Shaping a minibinder for a Paracoccus monooxygenase

The target is a Paracoccus monooxygenase, or possibly one domain of it: MQLIVRYTHADPATFRTAFDADAEDRGRNGLTLLQLWREDDGHSWALFQVGNPKAARDYLKGAAAVFAAQAGVTATDAHFVETV

The starting binder has 67 residues: NSLPEIKITLTIPDMDDEEIIKNALKKLKSYAKKNGVVIYLKIKSEVDGKEKVRTFKVTGEEIEEIN

Predicted starting complex, target first:
């Protein structure tokens, strides 16, 4: 199971700094970064391996909102996906 | 004289757990107090094929649902 997220952000440098700083908190919730892409100056995509689906859902509803405030992220679109 | 406002939209696959949402709002309240900001959190999800949207105003002092 993986998680794909699109972030809308005000500033790509601020986003990247906060995103890198959040790695330990994500890791405690079973989210391991597989890939980070920049779509444009206002949008980035992340792909995570999900080691604990419950903890990942709890992170998205809780700590991800705090992360968003710190990172200047105005929208987070998250999707759990399976390999087919 | 107004506090800075932060607007956040979360589009997530599942929003039916009130305890999880309550915990998220508590963490945002602590953040809003520490940083002197007002946060407008919009949570969008799909429940039984229907879009559900909830909006909250979060300050360091209170949490208010504004639907």
């Amino acid at each position: 199971m993986q998680l794909i997220v699109r972030y809308t952000h005000a500033d790509p440098a601020t986003f990247r700094t906060a995103f890198d700083a959040d790695a330990e908190d994500r890791g405690r919730n079973g989210l391991t970064l597989l890939q980070l892409w920049r779509e444009d100056d206002g949008h980035s995509w992340a792909l995570f391996q999900v080691g604990n689906p419950k903890a990942a859902r709890d992170y998205l509803k809780g700590a991800a909102a705090v992360f968003a405030a710190q990172a200047g992220v105005t929208a987070t679109d998250a999707h759990f996906v399976e390999t087919v | 004289n107004s506090l800075p406002e932060i607007k956040i939209t979360l589009t997530i696959p599942d929003m039916d757990d009130e305890e999880i949402i309550k915990n998220a709002l508590k963490k945002l309240k602590s953040y809003a107090k520490k940083n002197g900001v007002v946060i407008y959190l919009k949570i969008k999800s799909e429940v039984d094929g229907k879009e559900k949207v909830r909006t909250f105003k979060v300050t360091g002092e209170e949490i208010e649902e504004i639907n």

The site combines a strand with a helical surface. Binder T9 and T11 form backbone hydrogen bonds with target T74, T76 and A78, while binder I20, A24, K27, L28 and Y31 line a helix facing the target between D58 and Q70.

All structures here, and all effects on binding, are computed rather than measured. Each mutant changes the reference, meaning the best binder so far, and is compared with it.

Q: Would K7→P hurt how this binder sticks to the target?

A: No, it is predicted to help greatly, and this mutant becomes the reference. Lysine and proline both only graze target V73 and T74, so contacts do not explain the gain.

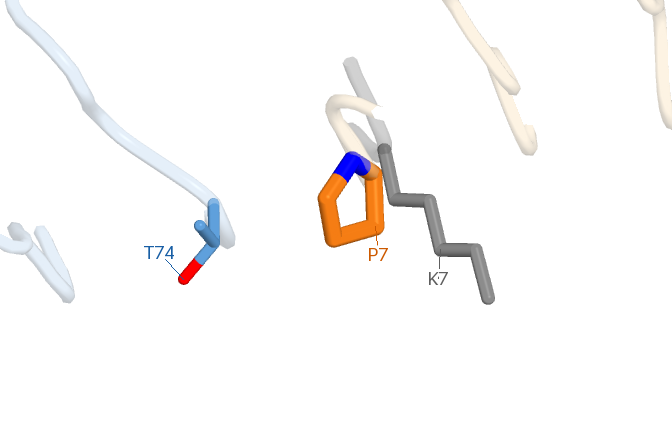
K7→P near target T74, with the old side chain gray, the new one orange and the target blue. Only one of the repeated predictions is pictured each time, with dashes for its possible hydrogen bonds; the text follows the consensus of the predictions, so the two can differ.

Q: Does L10→I compromise binding relative to the reference?

A: Yes, the predicted loss is large. Leucine, on the first strand, packs against target A64, A65 and T76, whereas isoleucine misses A64. Branching nearer the backbone may fit this spot poorly.

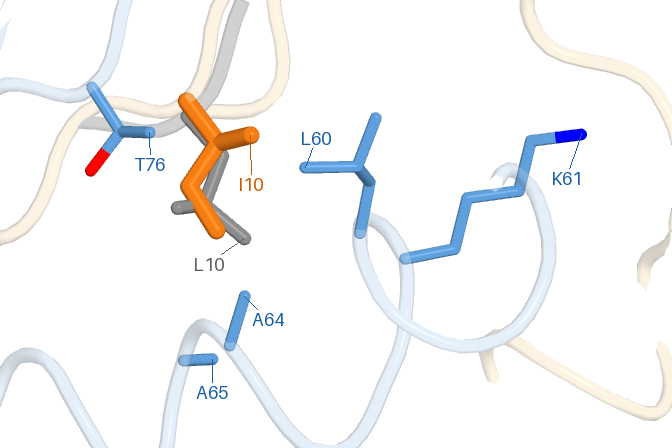
L10→I among target L60, K61, A64, A65 and T76.

Q: Does D14→Q favour or disfavour binding?

A: It strongly disfavours predicted binding. The loop aspartate forms a salt bridge with target R57, and with neutral glutamine the binder cannot be placed reliably. The charge probably matters.

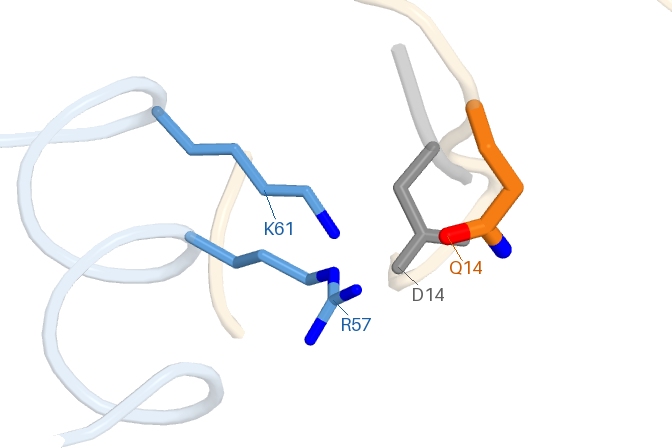
D14→Q beside target R57 and K61.

Q: Would I12→N weaken the binder's hold?

A: Yes, it is predicted to hurt badly. This loop isoleucine rests against target L60 and K61, and asparagine leaves the docking uncertain. A polar amide presumably suits their hydrocarbon portions poorly.

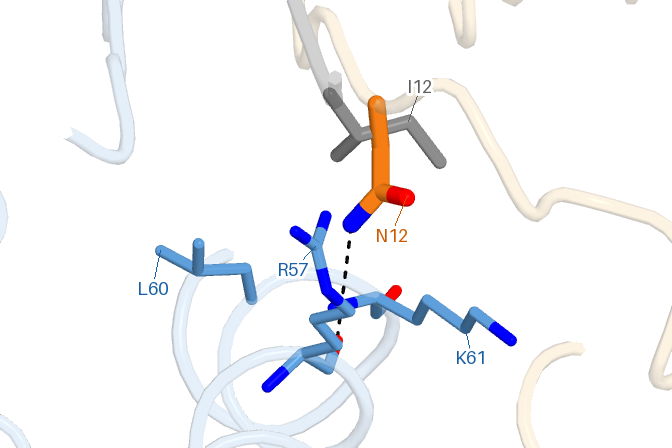
I12→N near target R57, L60 and K61.

Q: Is binding compromised by D16→S?

A: Yes, computed binding falls. Either loop residue merely brushes target K61. Losing a negative charge near that lysine may be responsible, though the contacts show no difference.

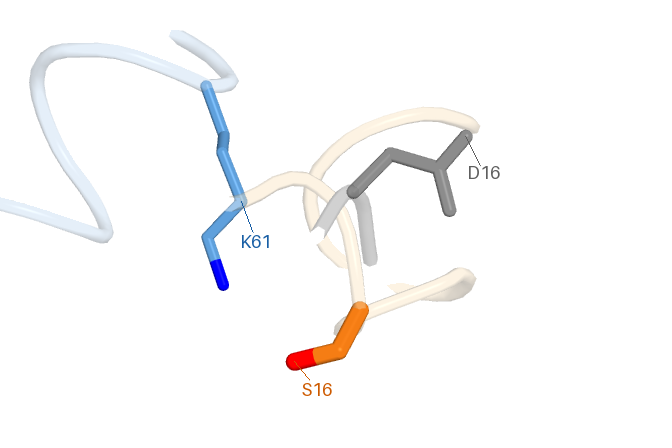
D16→S beside target K61.

Q: Do T9→I and I12→Q together favour or disfavour binding?

A: They are predicted to disfavour it heavily. In the reference, binder T9 pairs with the target strand and I12 meets target L60 and K61, but the mutant has no dependable pose. Polarity at position 12 is again a suspect, although neither change is isolated.

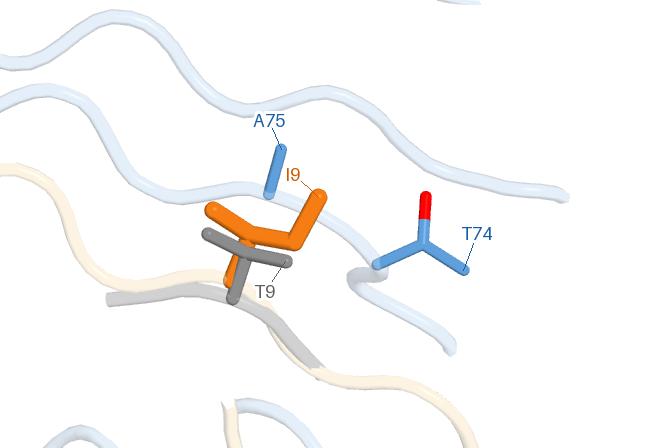
T9→I beside target T74 and A75.

Q: Would L28→Y hurt binding?

A: Yes, severely, by the prediction. The helix leucine sits against target A65 and V66, and tyrosine yields no convincing complex. Its ring may be the wrong shape for this space.

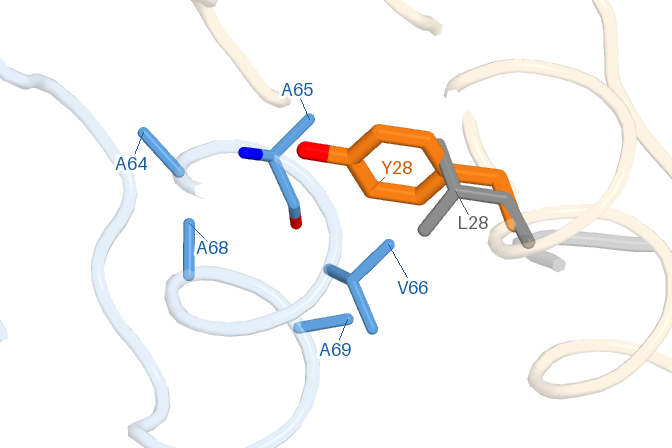
L28→Y laid onto the earlier pose, with target A64, A65, V66, A68 and A69.

Q: Does D14→L set binding back from the reference?

A: Yes, a large setback is expected. Leucine cannot replace the salt bridge to target R57, and the binder's placement becomes uncertain, as it does with glutamine.

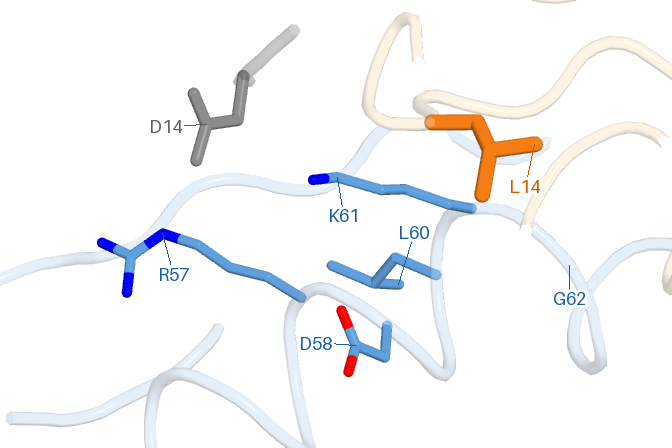
D14→L laid onto the earlier pose, with target R57, D58, L60, K61 and G62.

Q: Which way does I21→V move binding?

A: It lowers predicted binding. Valine loses isoleucine's faint contact with target K61, and farther along the helix, binder K27 leaves target V66. The smaller residue may alter how the helix sits.

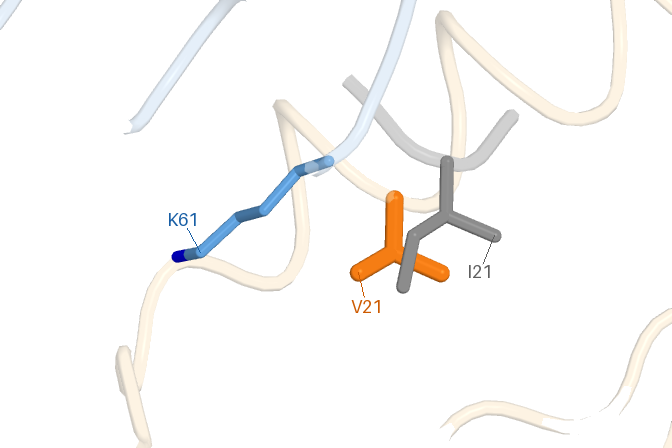
I21→V near target K61.

Q: Would I12→V loosen the binder's grip?

A: No, it is expected to help, and it joins P7 in the reference. Valine keeps the packing against target L60 and K61 with one carbon fewer. It may fit more comfortably, but unchanged partners leave the reason open.

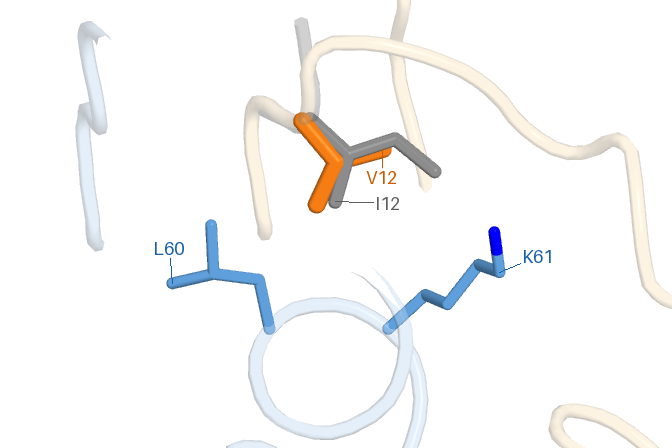
I12→V against target L60 and K61.

Q: Does I20→A compromise binding?

A: Yes, modelled binding drops sharply. The helix isoleucine lies against target D58 and K61, and with alanine no reliable pose emerges. A methyl group probably covers too little of those side chains.

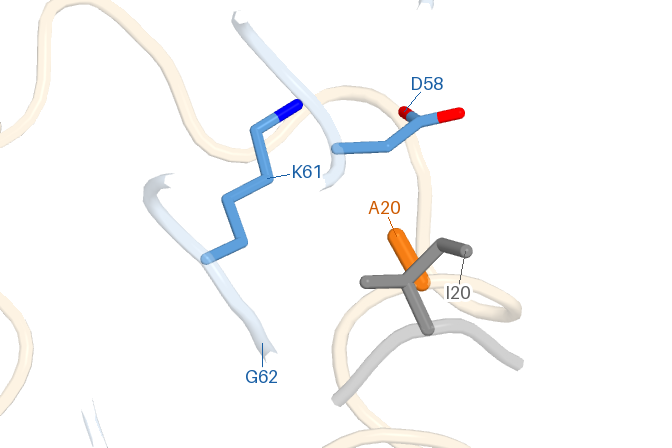
I20→A near target D58, K61 and G62.

Q: Is pairing P13→F with I20→A favourable or unfavourable?

A: It is predicted to be very unfavourable. The loop proline normally meets target L60 and F80, and binder I20 meets target D58 and K61, but this mutant's placement is unresolved. Since I20→A is costly alone, we cannot judge the phenylalanine.

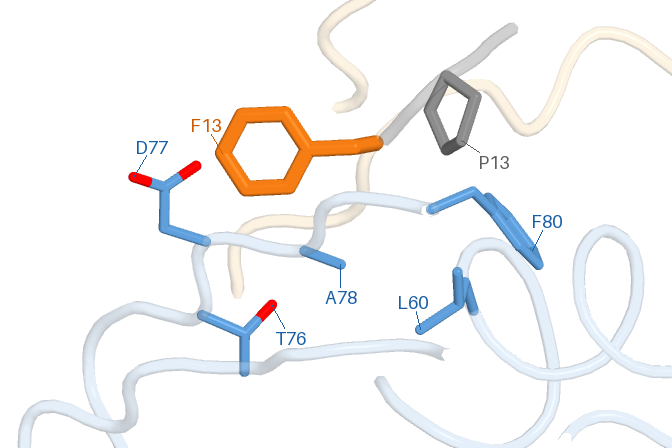
P13→F laid onto the earlier pose, with target L60, T76, D77, A78 and F80.

Q: Would D14→E hurt how the binder sticks?

A: Yes, it is predicted to hurt greatly. In the current reference, aspartate bridges to both target R57 and K61. Glutamate only skims that lysine, which binder M15 now packs against. Charge alone seems insufficient, and the shorter reach probably matters too.

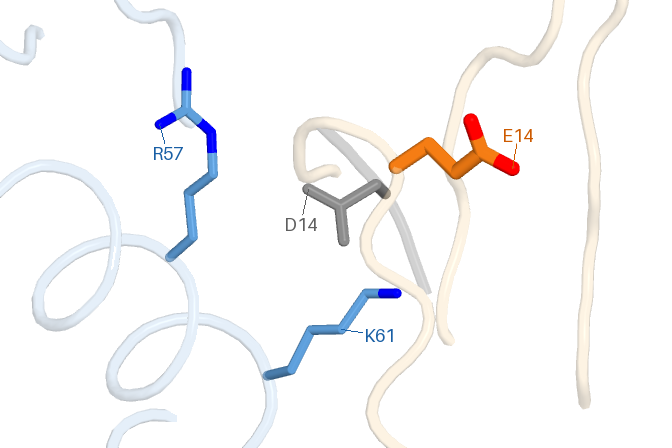
D14→E beside target R57 and K61.

Q: Do P13→H and A24→D compromise binding?

A: Yes, the computed loss is large. Histidine trades proline's packing against target L60 and F80 for hydrogen bonds with target D77, A78 and H79. Aspartate scarcely reaches target G62, where alanine fits closely. Binder L10 also loses target A65, and binder V12 and D14 lose their interactions with target K61. New hydrogen bonds need not mean a better interface, though either change could be to blame.

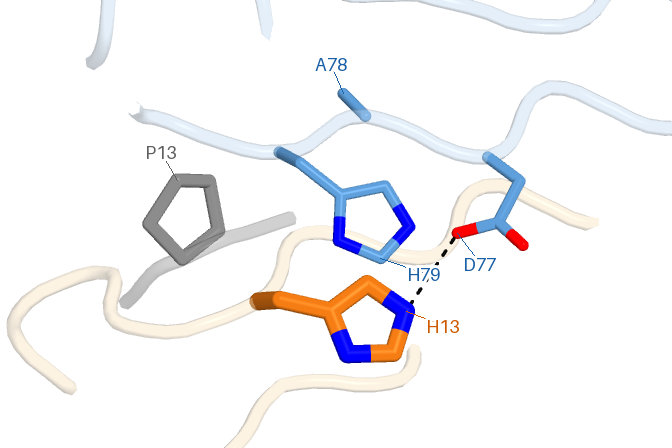
P13→H with target D77, A78 and H79, the old binder laid onto the new pose.

Q: Do D16→E and L28→V favour or disfavour binding?

A: They strongly disfavour it in the model, leaving no trustworthy pose. Binder D16 only grazes target K61, while L28 packs against target A65 and V66. Shortening the leucine is therefore the likelier cause, but that is unproven.

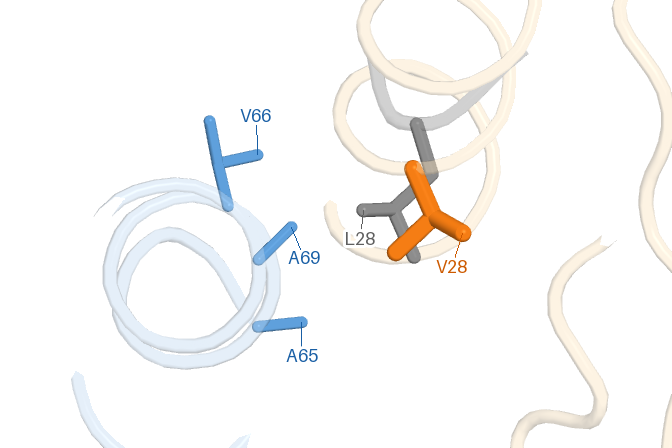
L28→V laid onto the earlier pose, with target A65, V66 and A69.

Q: Would T9→I with I20→Q weaken binding?

A: Yes, a steep decline is predicted. Binder position 9 keeps its backbone bonds and adds target A75, and glutamine still meets target D58 and K61. Yet binder V12 and D14 lose their hold on that lysine as M15 gains one. The loop may be shifting, through either change or both.

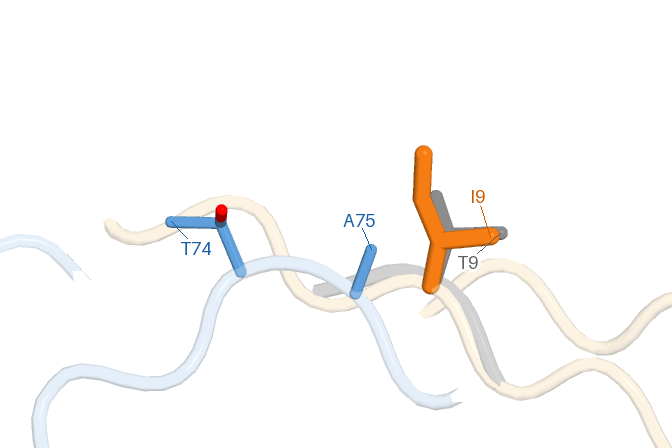
T9→I next to target T74 and A75.

Q: Do I20→A and T59→S compromise binding relative to the reference?

A: Yes, predicted binding is far worse. Alanine retains only a glancing contact with target D58, and binder K27 loses target V66. Binder loop position 59 makes no lasting target contact with either residue, so I20→A, already costly alone, probably explains the result.

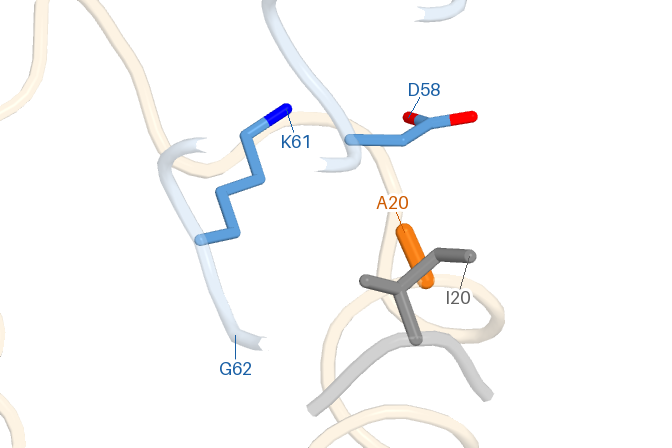
I20→A facing target D58, K61 and G62.

Q: Does L28→M work for or against binding?

A: It works strongly against predicted binding. Methionine is hydrophobic too, yet leucine's packing against target A65 and V66 gives way to an uncertain pose. Shape appears to count as well as greasiness.

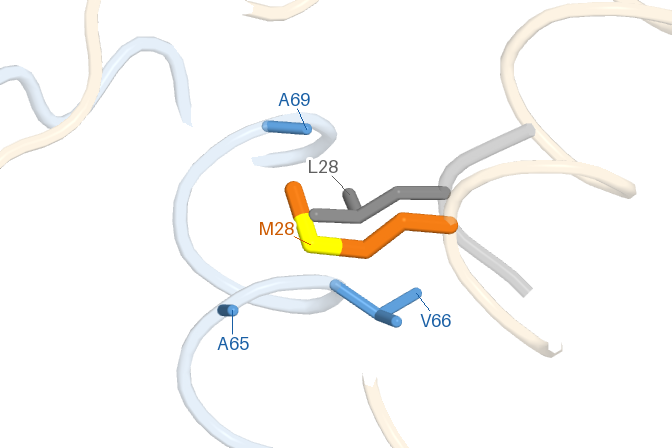
L28→M near target A65, V66 and A69.

Q: Would P7→R and L41→Y hurt the binder's hold?

A: No, they are predicted to help, and both enter the reference. Arginine, like proline, only brushes target T74. Tyrosine, on the second strand, keeps leucine's contact with target A65. Binder L10 gains target A64, binder T11 exchanges its backbone bond with target A78 for further bonding to target T76, and binder V12 loses target L60. Neither change can take the credit alone.

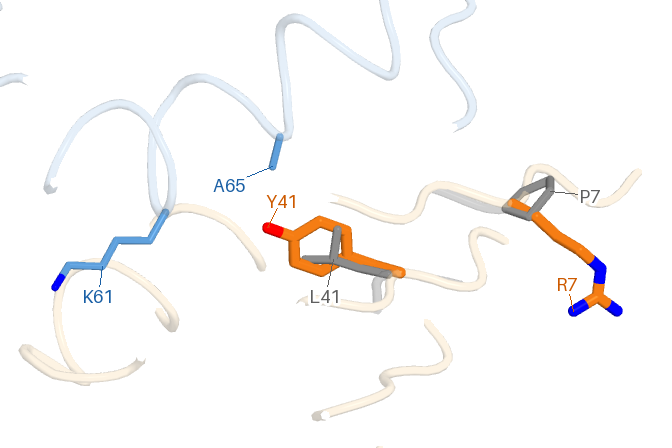
L41→Y and P7→R, with target K61 and A65.

The best design carries K7→R (by way of proline), I12→V and L41→Y. It is predicted to bind far better than the start, with a confidently modelled interface: NSLPEIRITLTVPDMDDEEIIKNALKKLKSYAKKNGVVIYYKIKSEVDGKEKVRTFKVTGEEIEEIN

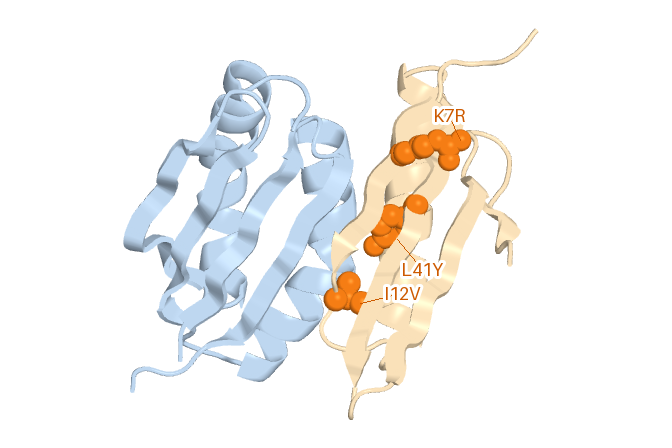
The final complex, with the target pale blue, the binder pale orange and side chains that differ from the start as orange spheres.

What does this target want from a binder? The predictions favour a strand that pairs with target T74 and T76 through binder T9 and T11, beside hydrophobic cover for target A64, A65, V66, A68 and A69. Binder I8, L10, L28, Y31 and Y41 supply that cover, with leucine preferred over the alternatives tried at 10 and 28. In the binder's helix, they favour isoleucine at 20 and 21, while a small alanine remains at 24, opposite target G62.

In the binder's loop, the favoured design has compact, hydrophobic V12 against target K61, and P13 against target R57, L60 and F80. Aspartates answer the target's positive charges: binder D14 bridges to target R57 and K61, binder D17 bridges to target K54 and K61, and binder D16 bonds to target K61 through its backbone.

The predictions argue against polar amides at binder position 12, a neutral or longer residue at 14, serine at 16, and trimming 20 or 21. Even a chemically similar replacement can be costly here, so match the shape as carefully as the chemistry.